# Substitutions in a minibinder against ThiS

The target was the sulfur carrier protein ThiS from an Akkermansiaceae bacterium.

Target sequence: MISASKISLIAKTARFPNNSLSGGNYFMKIHLNGNPHELEKPIHLADLLENIGFGGKPVVVELNEEAVFPRDYSKVIVEEGARVEVVTLAAGG

Starting minibinder: MEKEVLEKLLKIIKRAKKDGNFDDLEEKIEYLLKKYPDNELVRELYDLFLVAKDQKKSNLPRVIRKQIDYFEKFFEEKLKQ

Computed backbone of the complex, before any changes:
């Protein structure tokens, strides 16, 4: 059984480059499936999901250990220090 | 009409929690999705069951279990309004 590894693998395929070296701007740090992830500013959860490649896909999301309804993805803000867990369909094809 | 859909969704999610067999329940929610194509709750539960079905049946991830509990609580509260 590889549930934790599969979750981590899925997040790795959608990972953005780490730009923490930009000294003049705020870069906020979150945790995405246990991995550090940097954002330039707080964004809606829906926008985060699209940025990491899960826009329009069936996903299950937990933000700061709270379940989030899909209808609320566009209302909820991902802020500095957030912990986001995303589970989606495995690449089964 | 909305209460009828909520009752059906609650029944489905309670069975999902009890059985852990999402294949049979996905078919039931898929029927509701065809009958009520504009119902956001039906679509949201369908997507949850798609993801849950794709997981290994003996070890459902904690995130999915929490989402199932969240839907159950939400449906129960809606039915009491």
């Amino acid at each position: 059984m590889i549930s934790a590894s599969k979750i981590s693998l899925i997040a790795k395929t959608a990972r953005f480059p780490n730009n923490s070296l930009s000294g003049g701007n705020y870069f906020m740090k979150i945790h995405l499936n246990g991995n550090p992830h940097e954002l330039e500013k707080p964004i809606h959860l829906a926008d985060l999901l699209e940025n990491i490649g899960f826009g329009g896909k069936p996903v299950v999301v937990e933000l700061n250990e709270e379940a989030v309804f899909p209808r609320d993805y566009s209302k909820v803000i991902v802020e500095e220090g957030a912990r986001v867990e995303v589970v989606t369909l495995a690449a089964g094809g | 009409m909305e209460k009828e859909v909520l009752e059906k969704l609650l029944k489905i999610i309670k069975r999902a929690k009890k059985d852990g067999n999402f294949d049979d329940l996905e078919e039931k929610i898929e029927y509701l999705l065809k009958k009520y194509p504009d119902n956001e709750l039906v679509r949201e539960l369908y997507d949850l069951f798609l993801v849950a079905k794709d997981q290994k049946k003996s070890n459902l991830p904690r995130v999915i279990r929490k989402q199932i509990d969240y839907f159950e609580k939400f449906f129960e509260e809606k039915l009491k309004q």

All structures and binding effects described here were computed, not measured.

## Round 1: F71Y

F71Y left the binder's predicted hold on the target about as it was, and the starting design remained the incumbent. Binder Phe71, in helix 4, rested against target Phe69, and tyrosine did the same. The aromatic contact survived, but the added hydroxyl found no partner on the target.

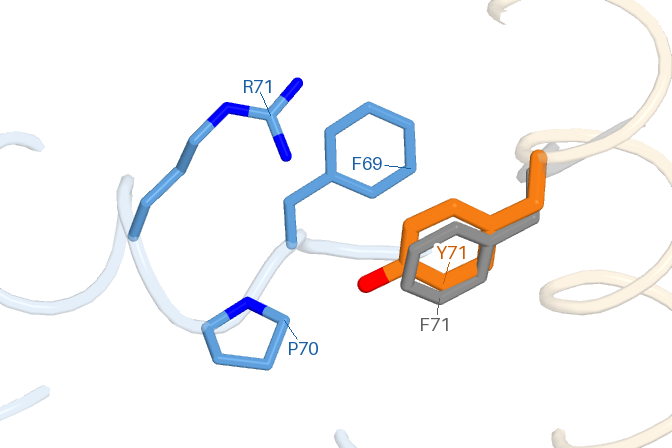
F71Y beside target Phe69, Pro70 and Arg71, with the old side chain gray, the new one orange and target residues blue. Throughout, dashed lines are the polar contacts of just the one model drawn; a bond that most other predictions lack is treated as absent in the text.

## Round 2: E44V

All told, the E44V variant was predicted to bind more weakly than the incumbent and was dropped. Binder Glu44, in helix 3, had lain against target Pro70 and Arg71, forming a salt bridge with the arginine and a hydrogen bond to its backbone. Valine can make neither bond, which may explain why the variant could not be placed reliably.

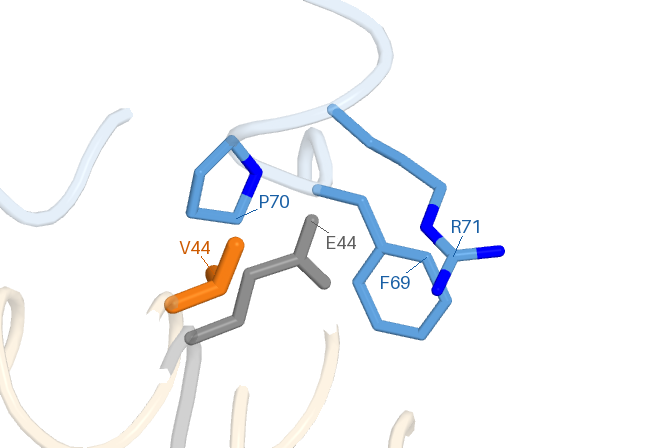
E44V, laid onto the earlier design's pose, with target Phe69, Pro70 and Arg71.

## Round 3: L50F

L50F left the binder gripping less tightly in the prediction and was set aside. Binder Leu50, in helix 3, had only grazed target Pro58 and Leu89. With phenylalanine, no dependable binding arrangement emerged. A rigid ring may have been hard to accommodate here, although such faint original contacts offered little evidence.

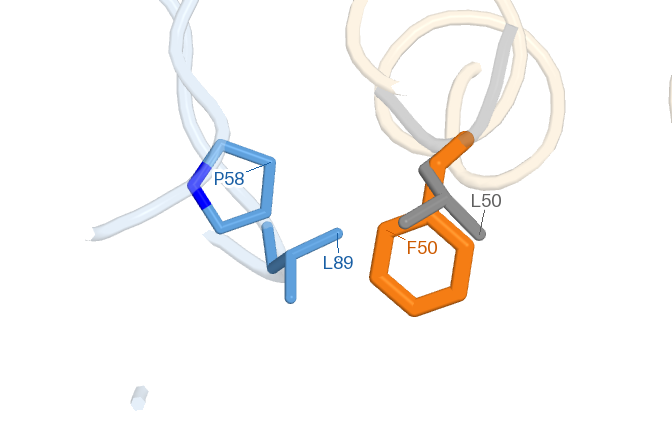
L50F with target Pro58 and Leu89.

## Round 4: D47N

With D47N, the computed affinity was neither clearly raised nor lowered, so the incumbent stood. Binder Asp47, in helix 3, touched target Pro58. Asparagine, whose amide can donate hydrogen bonds, kept that contact and bonded to the Val59 backbone.

Elsewhere, binder Glu44 reached target Phe69, while binder Gln67 met target Ala67 and traded its backbone hydrogen bond from Val68 to Val61. Binder Lys66 lost its bond to the target's Glu65 backbone. Gains and losses apparently balanced.

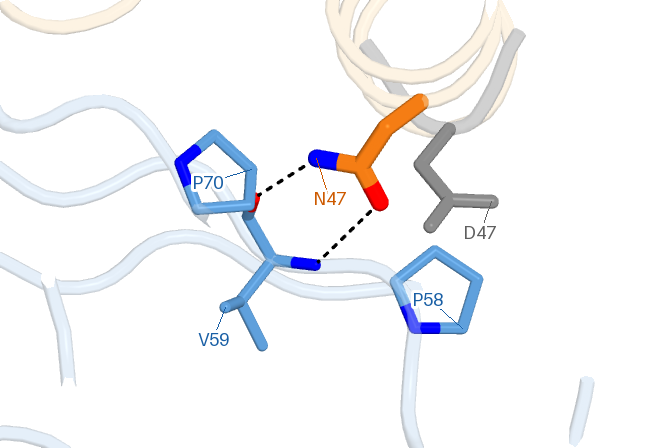
D47N with target Pro58, Val59 and Pro70.

## Round 5: Q55N

Against this target, Q55N made for a better predicted binder and became the incumbent. Binder Gln55, in helix 3, had scarcely reached target Val87 and Thr88. Asparagine settled against Val87 and formed a hydrogen bond to the Thr88 backbone. Shortening the side chain by one methylene probably put the amide at a better distance, with less flexibility to give up on binding.

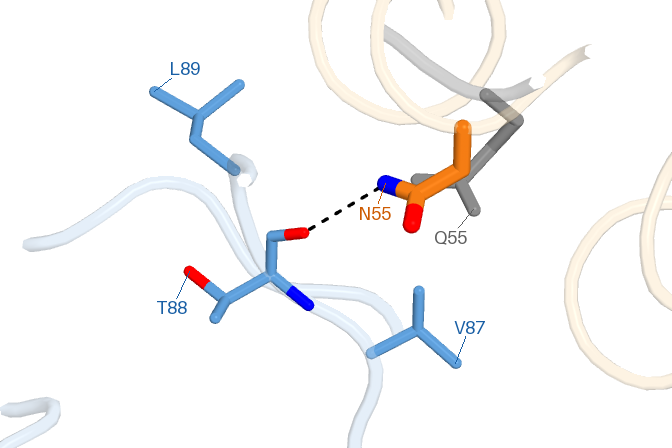
Q55N with target Val87, Thr88 and Leu89.

## Round 6: E44W

Under E44W, the modelled interaction was strongly disfavoured relative to the Q55N incumbent, and the substitution was discarded. Tryptophan removed the charge that paired binder Glu44 with target Arg71, and the complex had no well-defined arrangement. Since both a small and a large hydrophobic residue had fared poorly, the carboxylate seemed to be what mattered.

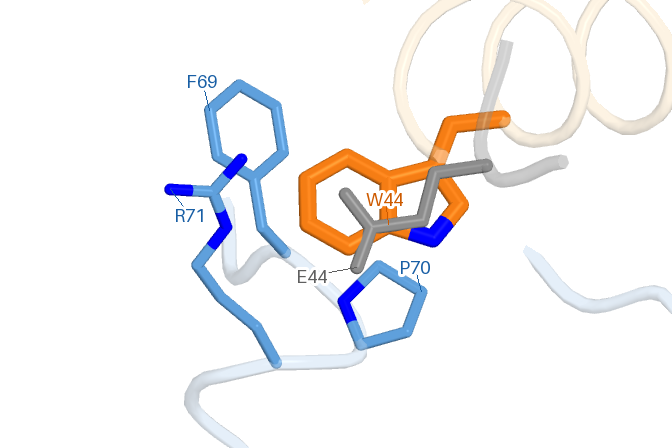
E44W with target Phe69, Pro70 and Arg71.

## Round 7: Q67V and F74T

Q67V and F74T together left the predicted hold far looser, and neither was kept. In helix 4, binder Gln67 had touched target Val60 and hydrogen-bonded to the Val68 backbone, while binder Phe74 leaned on target Phe69. The variant's position on the target was uncertain. Both new residues are β-branched and suit helices poorly, and threonine also removed an aromatic contact, but their separate effects could not be distinguished.

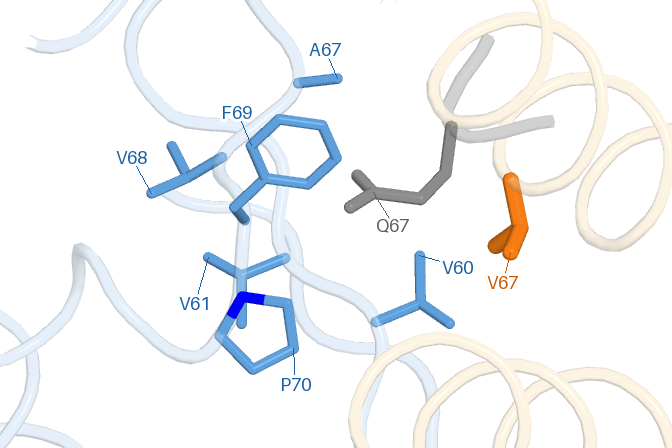
Q67V, laid onto the earlier design's pose, with target Val60, Val61, Ala67, Val68, Phe69 and Pro70.

## Round 8: F71Y

Tried on the Q55N background, F71Y was predicted to bind the target more strongly, and the incumbent now carried both substitutions. Binder Tyr71 lay against target Phe69 just as phenylalanine had, so the contacts did not explain the gain. The contrast with round 1 suggested that a substitution's value could depend on the surrounding sequence.

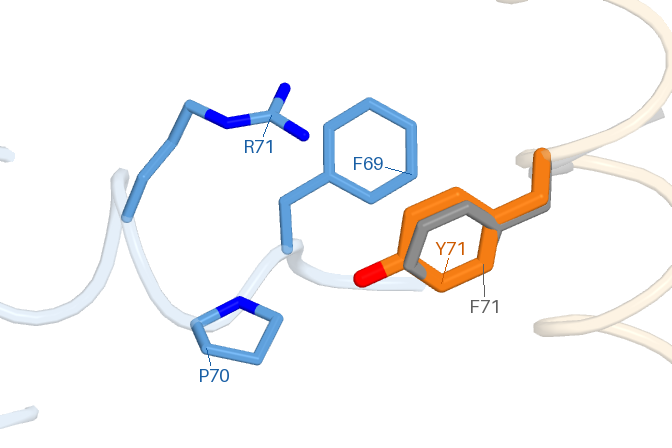
F71Y with target Phe69, Pro70 and Arg71.

## Round 9: Q67M

Q67M left the binder attached less tightly in the model and was not retained. Methionine kept binder Gln67's contact with target Val60 and spread across Ala67, Val68 and Phe69, but gave up the hydrogen bond to the Val68 backbone. Binder Val63 and Ile64 also lost touch with target Val87. The long side chain may have gained local contact at the expense of helix 4's overall fit.

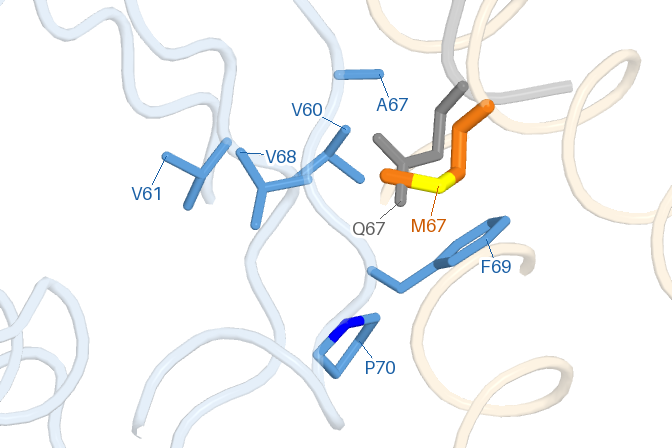
Q67M with target Val60, Val61, Ala67, Val68, Phe69 and Pro70.

## Round 10: K57N

With K57N, the predicted affinity fell below the incumbent's, and lysine was kept. Neither residue at this binder loop position made lasting contact with the target, yet binder Ile64 parted from target Val87. The effect was presumably indirect, perhaps passing through the loop that links helices 3 and 4.

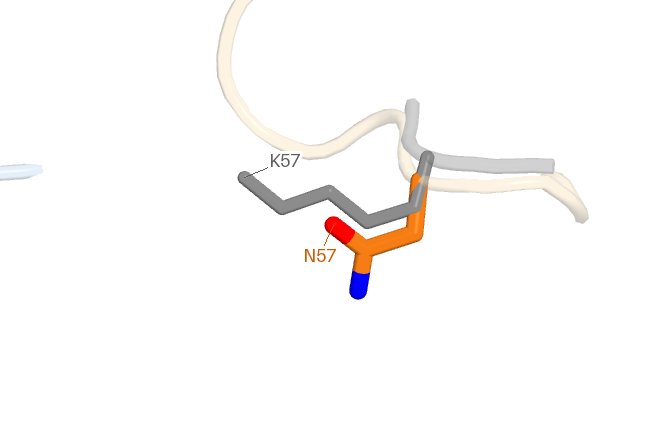
K57N, with no target residue near enough to be drawn.

## Round 11: L60K

L60K made for a worse binder in the calculation and was passed over. Binder Leu60, in the same loop, had no persistent target contact. Lysine formed a salt bridge with target Glu85 and a hydrogen bond with Asn33, and lay along Val87.

However, binder Val63 and Ile64 came away from target Val60, and binder Val51 from Thr88. Polar bonds at the rim, where water competes, probably could not repay the disturbed packing at the centre.

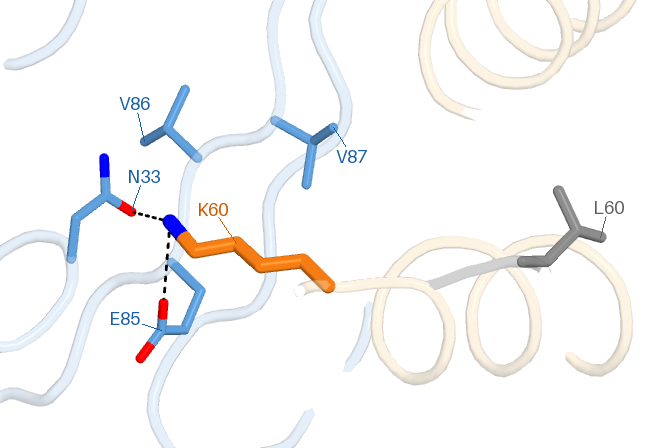
L60K, with the old binder laid onto the new pose, beside target Asn33, Glu85, Val86 and Val87.

## Round 12: V51T

Under V51T, the predicted interaction was heavily disfavoured, so valine stayed. Binder Val51, in helix 3, nestled among target Pro58, Val59, Val60, Val87 and Thr88. Threonine kept Val60, Val87 and Thr88 but lost Pro58 and Val59. The two side chains are nearly alike in shape, so the likely cost was a polar hydroxyl in largely nonpolar surroundings.

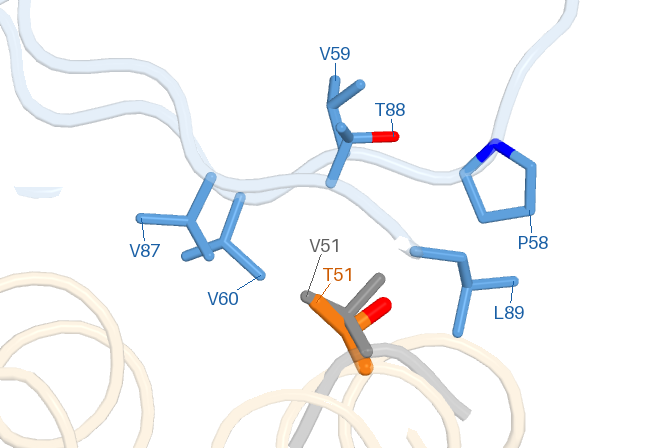
V51T with target Pro58, Val59, Val60, Val87, Thr88 and Leu89.

## Round 13: Y70W

Y70W left the computed hold much looser than the incumbent's and was abandoned. Binder Tyr70, in helix 4, sat against target Ala67 and Phe69, as did tryptophan. The unchanged partners did not account for the drop, though the broad indole may have been too bulky for the site.

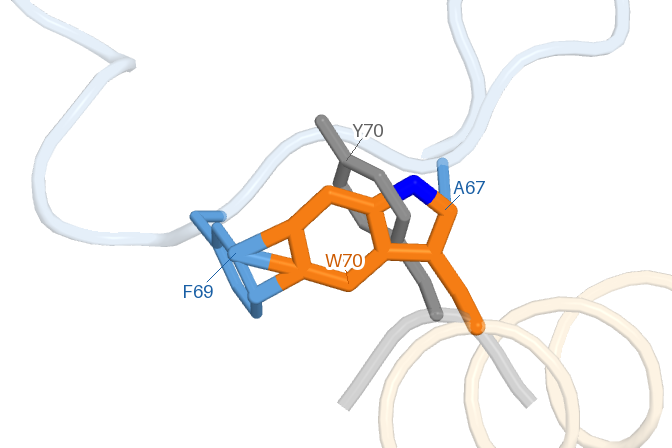
Y70W with target Ala67 and Phe69.

## Round 14: F49W and L60K

All told, the variant with F49W and L60K was predicted to bind far more weakly and went no further. Binder Lys60 again engaged target Asn33, Glu85 and Val87, now adding a hydrogen bond to the Val86 backbone. The contacts with target Val60 and Thr88 that were lost in round 11 disappeared again.

Neither phenylalanine nor tryptophan at binder position 49, in helix 3, steadily touched the target. Because L60K alone had cost less, F49W appeared to add a penalty, perhaps within the binder's own fold.

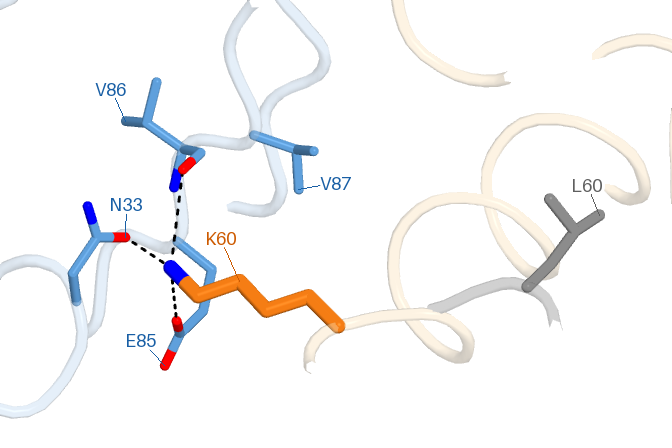
L60K, with the old binder laid onto the new pose, beside target Asn33, Glu85, Val86 and Val87.

## Round 15: D54Q and R62I

D54Q and R62I were expected to leave the binder holding about as tightly, and the incumbent was unchanged. Binder Asp54, in helix 3, had touched target Leu89 and Ala90 and hydrogen-bonded to the Ala90 backbone; glutamine kept only Leu89. In helix 4, isoleucine removed binder Arg62's salt bridge with target Glu62. Binder Val51 also lost target Thr88. These contacts seemed dispensable, unless some unseen gain offset their loss.

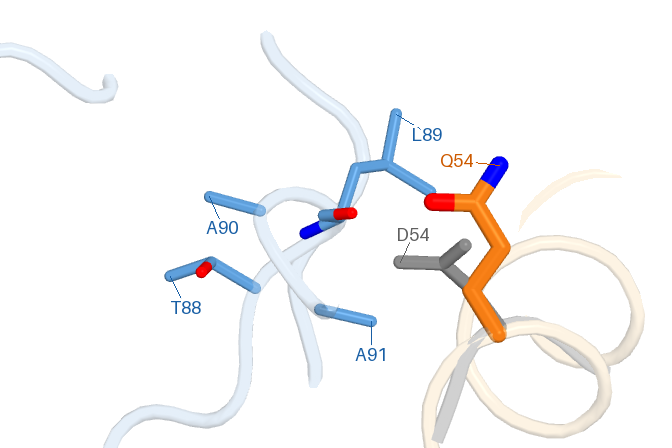
D54Q with target Thr88, Leu89, Ala90 and Ala91.

## Round 16: L50Y and V51E

With L50Y and V51E, the predicted affinity was sharply lowered, and the pair was rejected. No trustworthy arrangement of the complex was found. Tyrosine introduced a ring where binder Leu50 had just brushed target Leu89, and glutamate brought a charge to binder Val51's nonpolar site around target Val60 and Val87. Either could have contributed, given the earlier results with L50F and V51T.

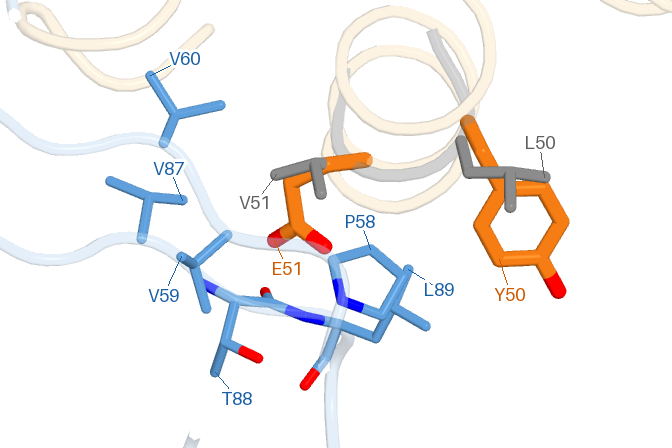
V51E and L50Y, laid onto the earlier design's pose, with target Pro58, Val59, Val60, Val87, Thr88 and Leu89.

## Round 17: Q67A and Y70K

Q67A and Y70K made for a better predicted binder, and both entered the incumbent. Binder Ala67 only skimmed target Val60 and Ala67, giving up glutamine's hydrogen bond to the Val68 backbone. Binder Lys70 kept tyrosine's contacts with target Ala67 and Phe69, presumably through its hydrocarbon stem. Binder Leu48, in helix 3, newly reached target Val60.

Less bulk on helix 4 may have let the binder seat more closely, an inference consistent with Q67M and Y70W. Neither substitution was tested alone, so the credit belonged to the pair.

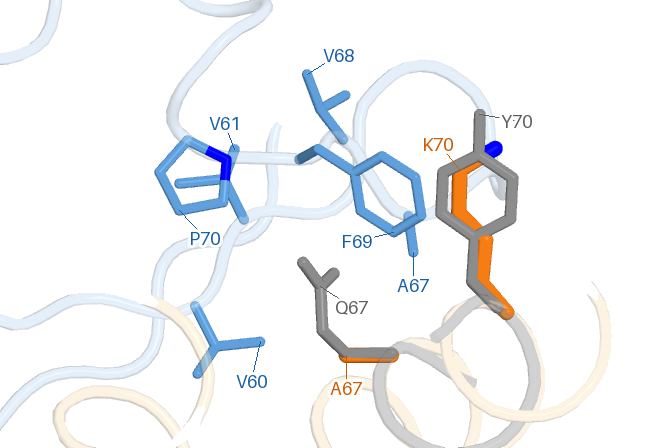
Q67A and Y70K with target Val60, Val61, Ala67, Val68, Phe69 and Pro70.

## The resulting design

The best design overall carried Q55N, Q67A, Y70K and F71Y. It was predicted to bind far better than the starting design, and its interface was modelled with confidence.

Final sequence: MEKEVLEKLLKIIKRAKKDGNFDDLEEKIEYLLKKYPDNELVRELYDLFLVAKDNKKSNLPRVIRKAIDKYEKFFEEKLKQ

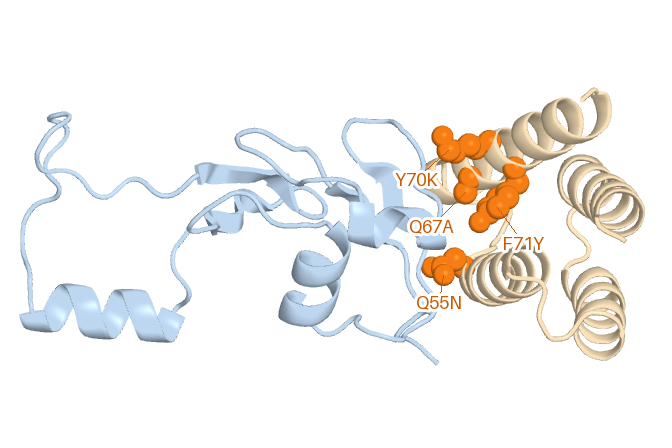
The final complex, with the target pale blue, the binder pale orange and side chains that differ from the start as orange spheres.

## What ThiS asked of a binder

The predictions favoured a nonpolar centre, with binder Leu48, Val51, Val63 and Ile64 covering the target's strands around Val60 and Val87. Position 51 needed a hydrophobic side chain, and even a hydroxyl was costly. Around this centre, they favoured an acidic residue at binder position 44 opposite target Arg71, and a short amide at 55 to meet the Thr88 backbone. Binder Lys66 kept a salt bridge with target Glu62, though it was never varied.

Near target Ala67 and Phe69, the preferred combination was a small residue at binder position 67 and a slender one at 70, with aromatic Tyr71 and Phe74 against Phe69. Positions 47, 54 and 62 tolerated the changes tried.

The predictions argued against hydrophobic replacements at binder position 44, aromatic rings at 50, methionine at 67 and tryptophan at 70. They also discouraged the loop substitutions at 57 and 60, and more generally any new contact gained at the expense of packing on target Val60 and Val87.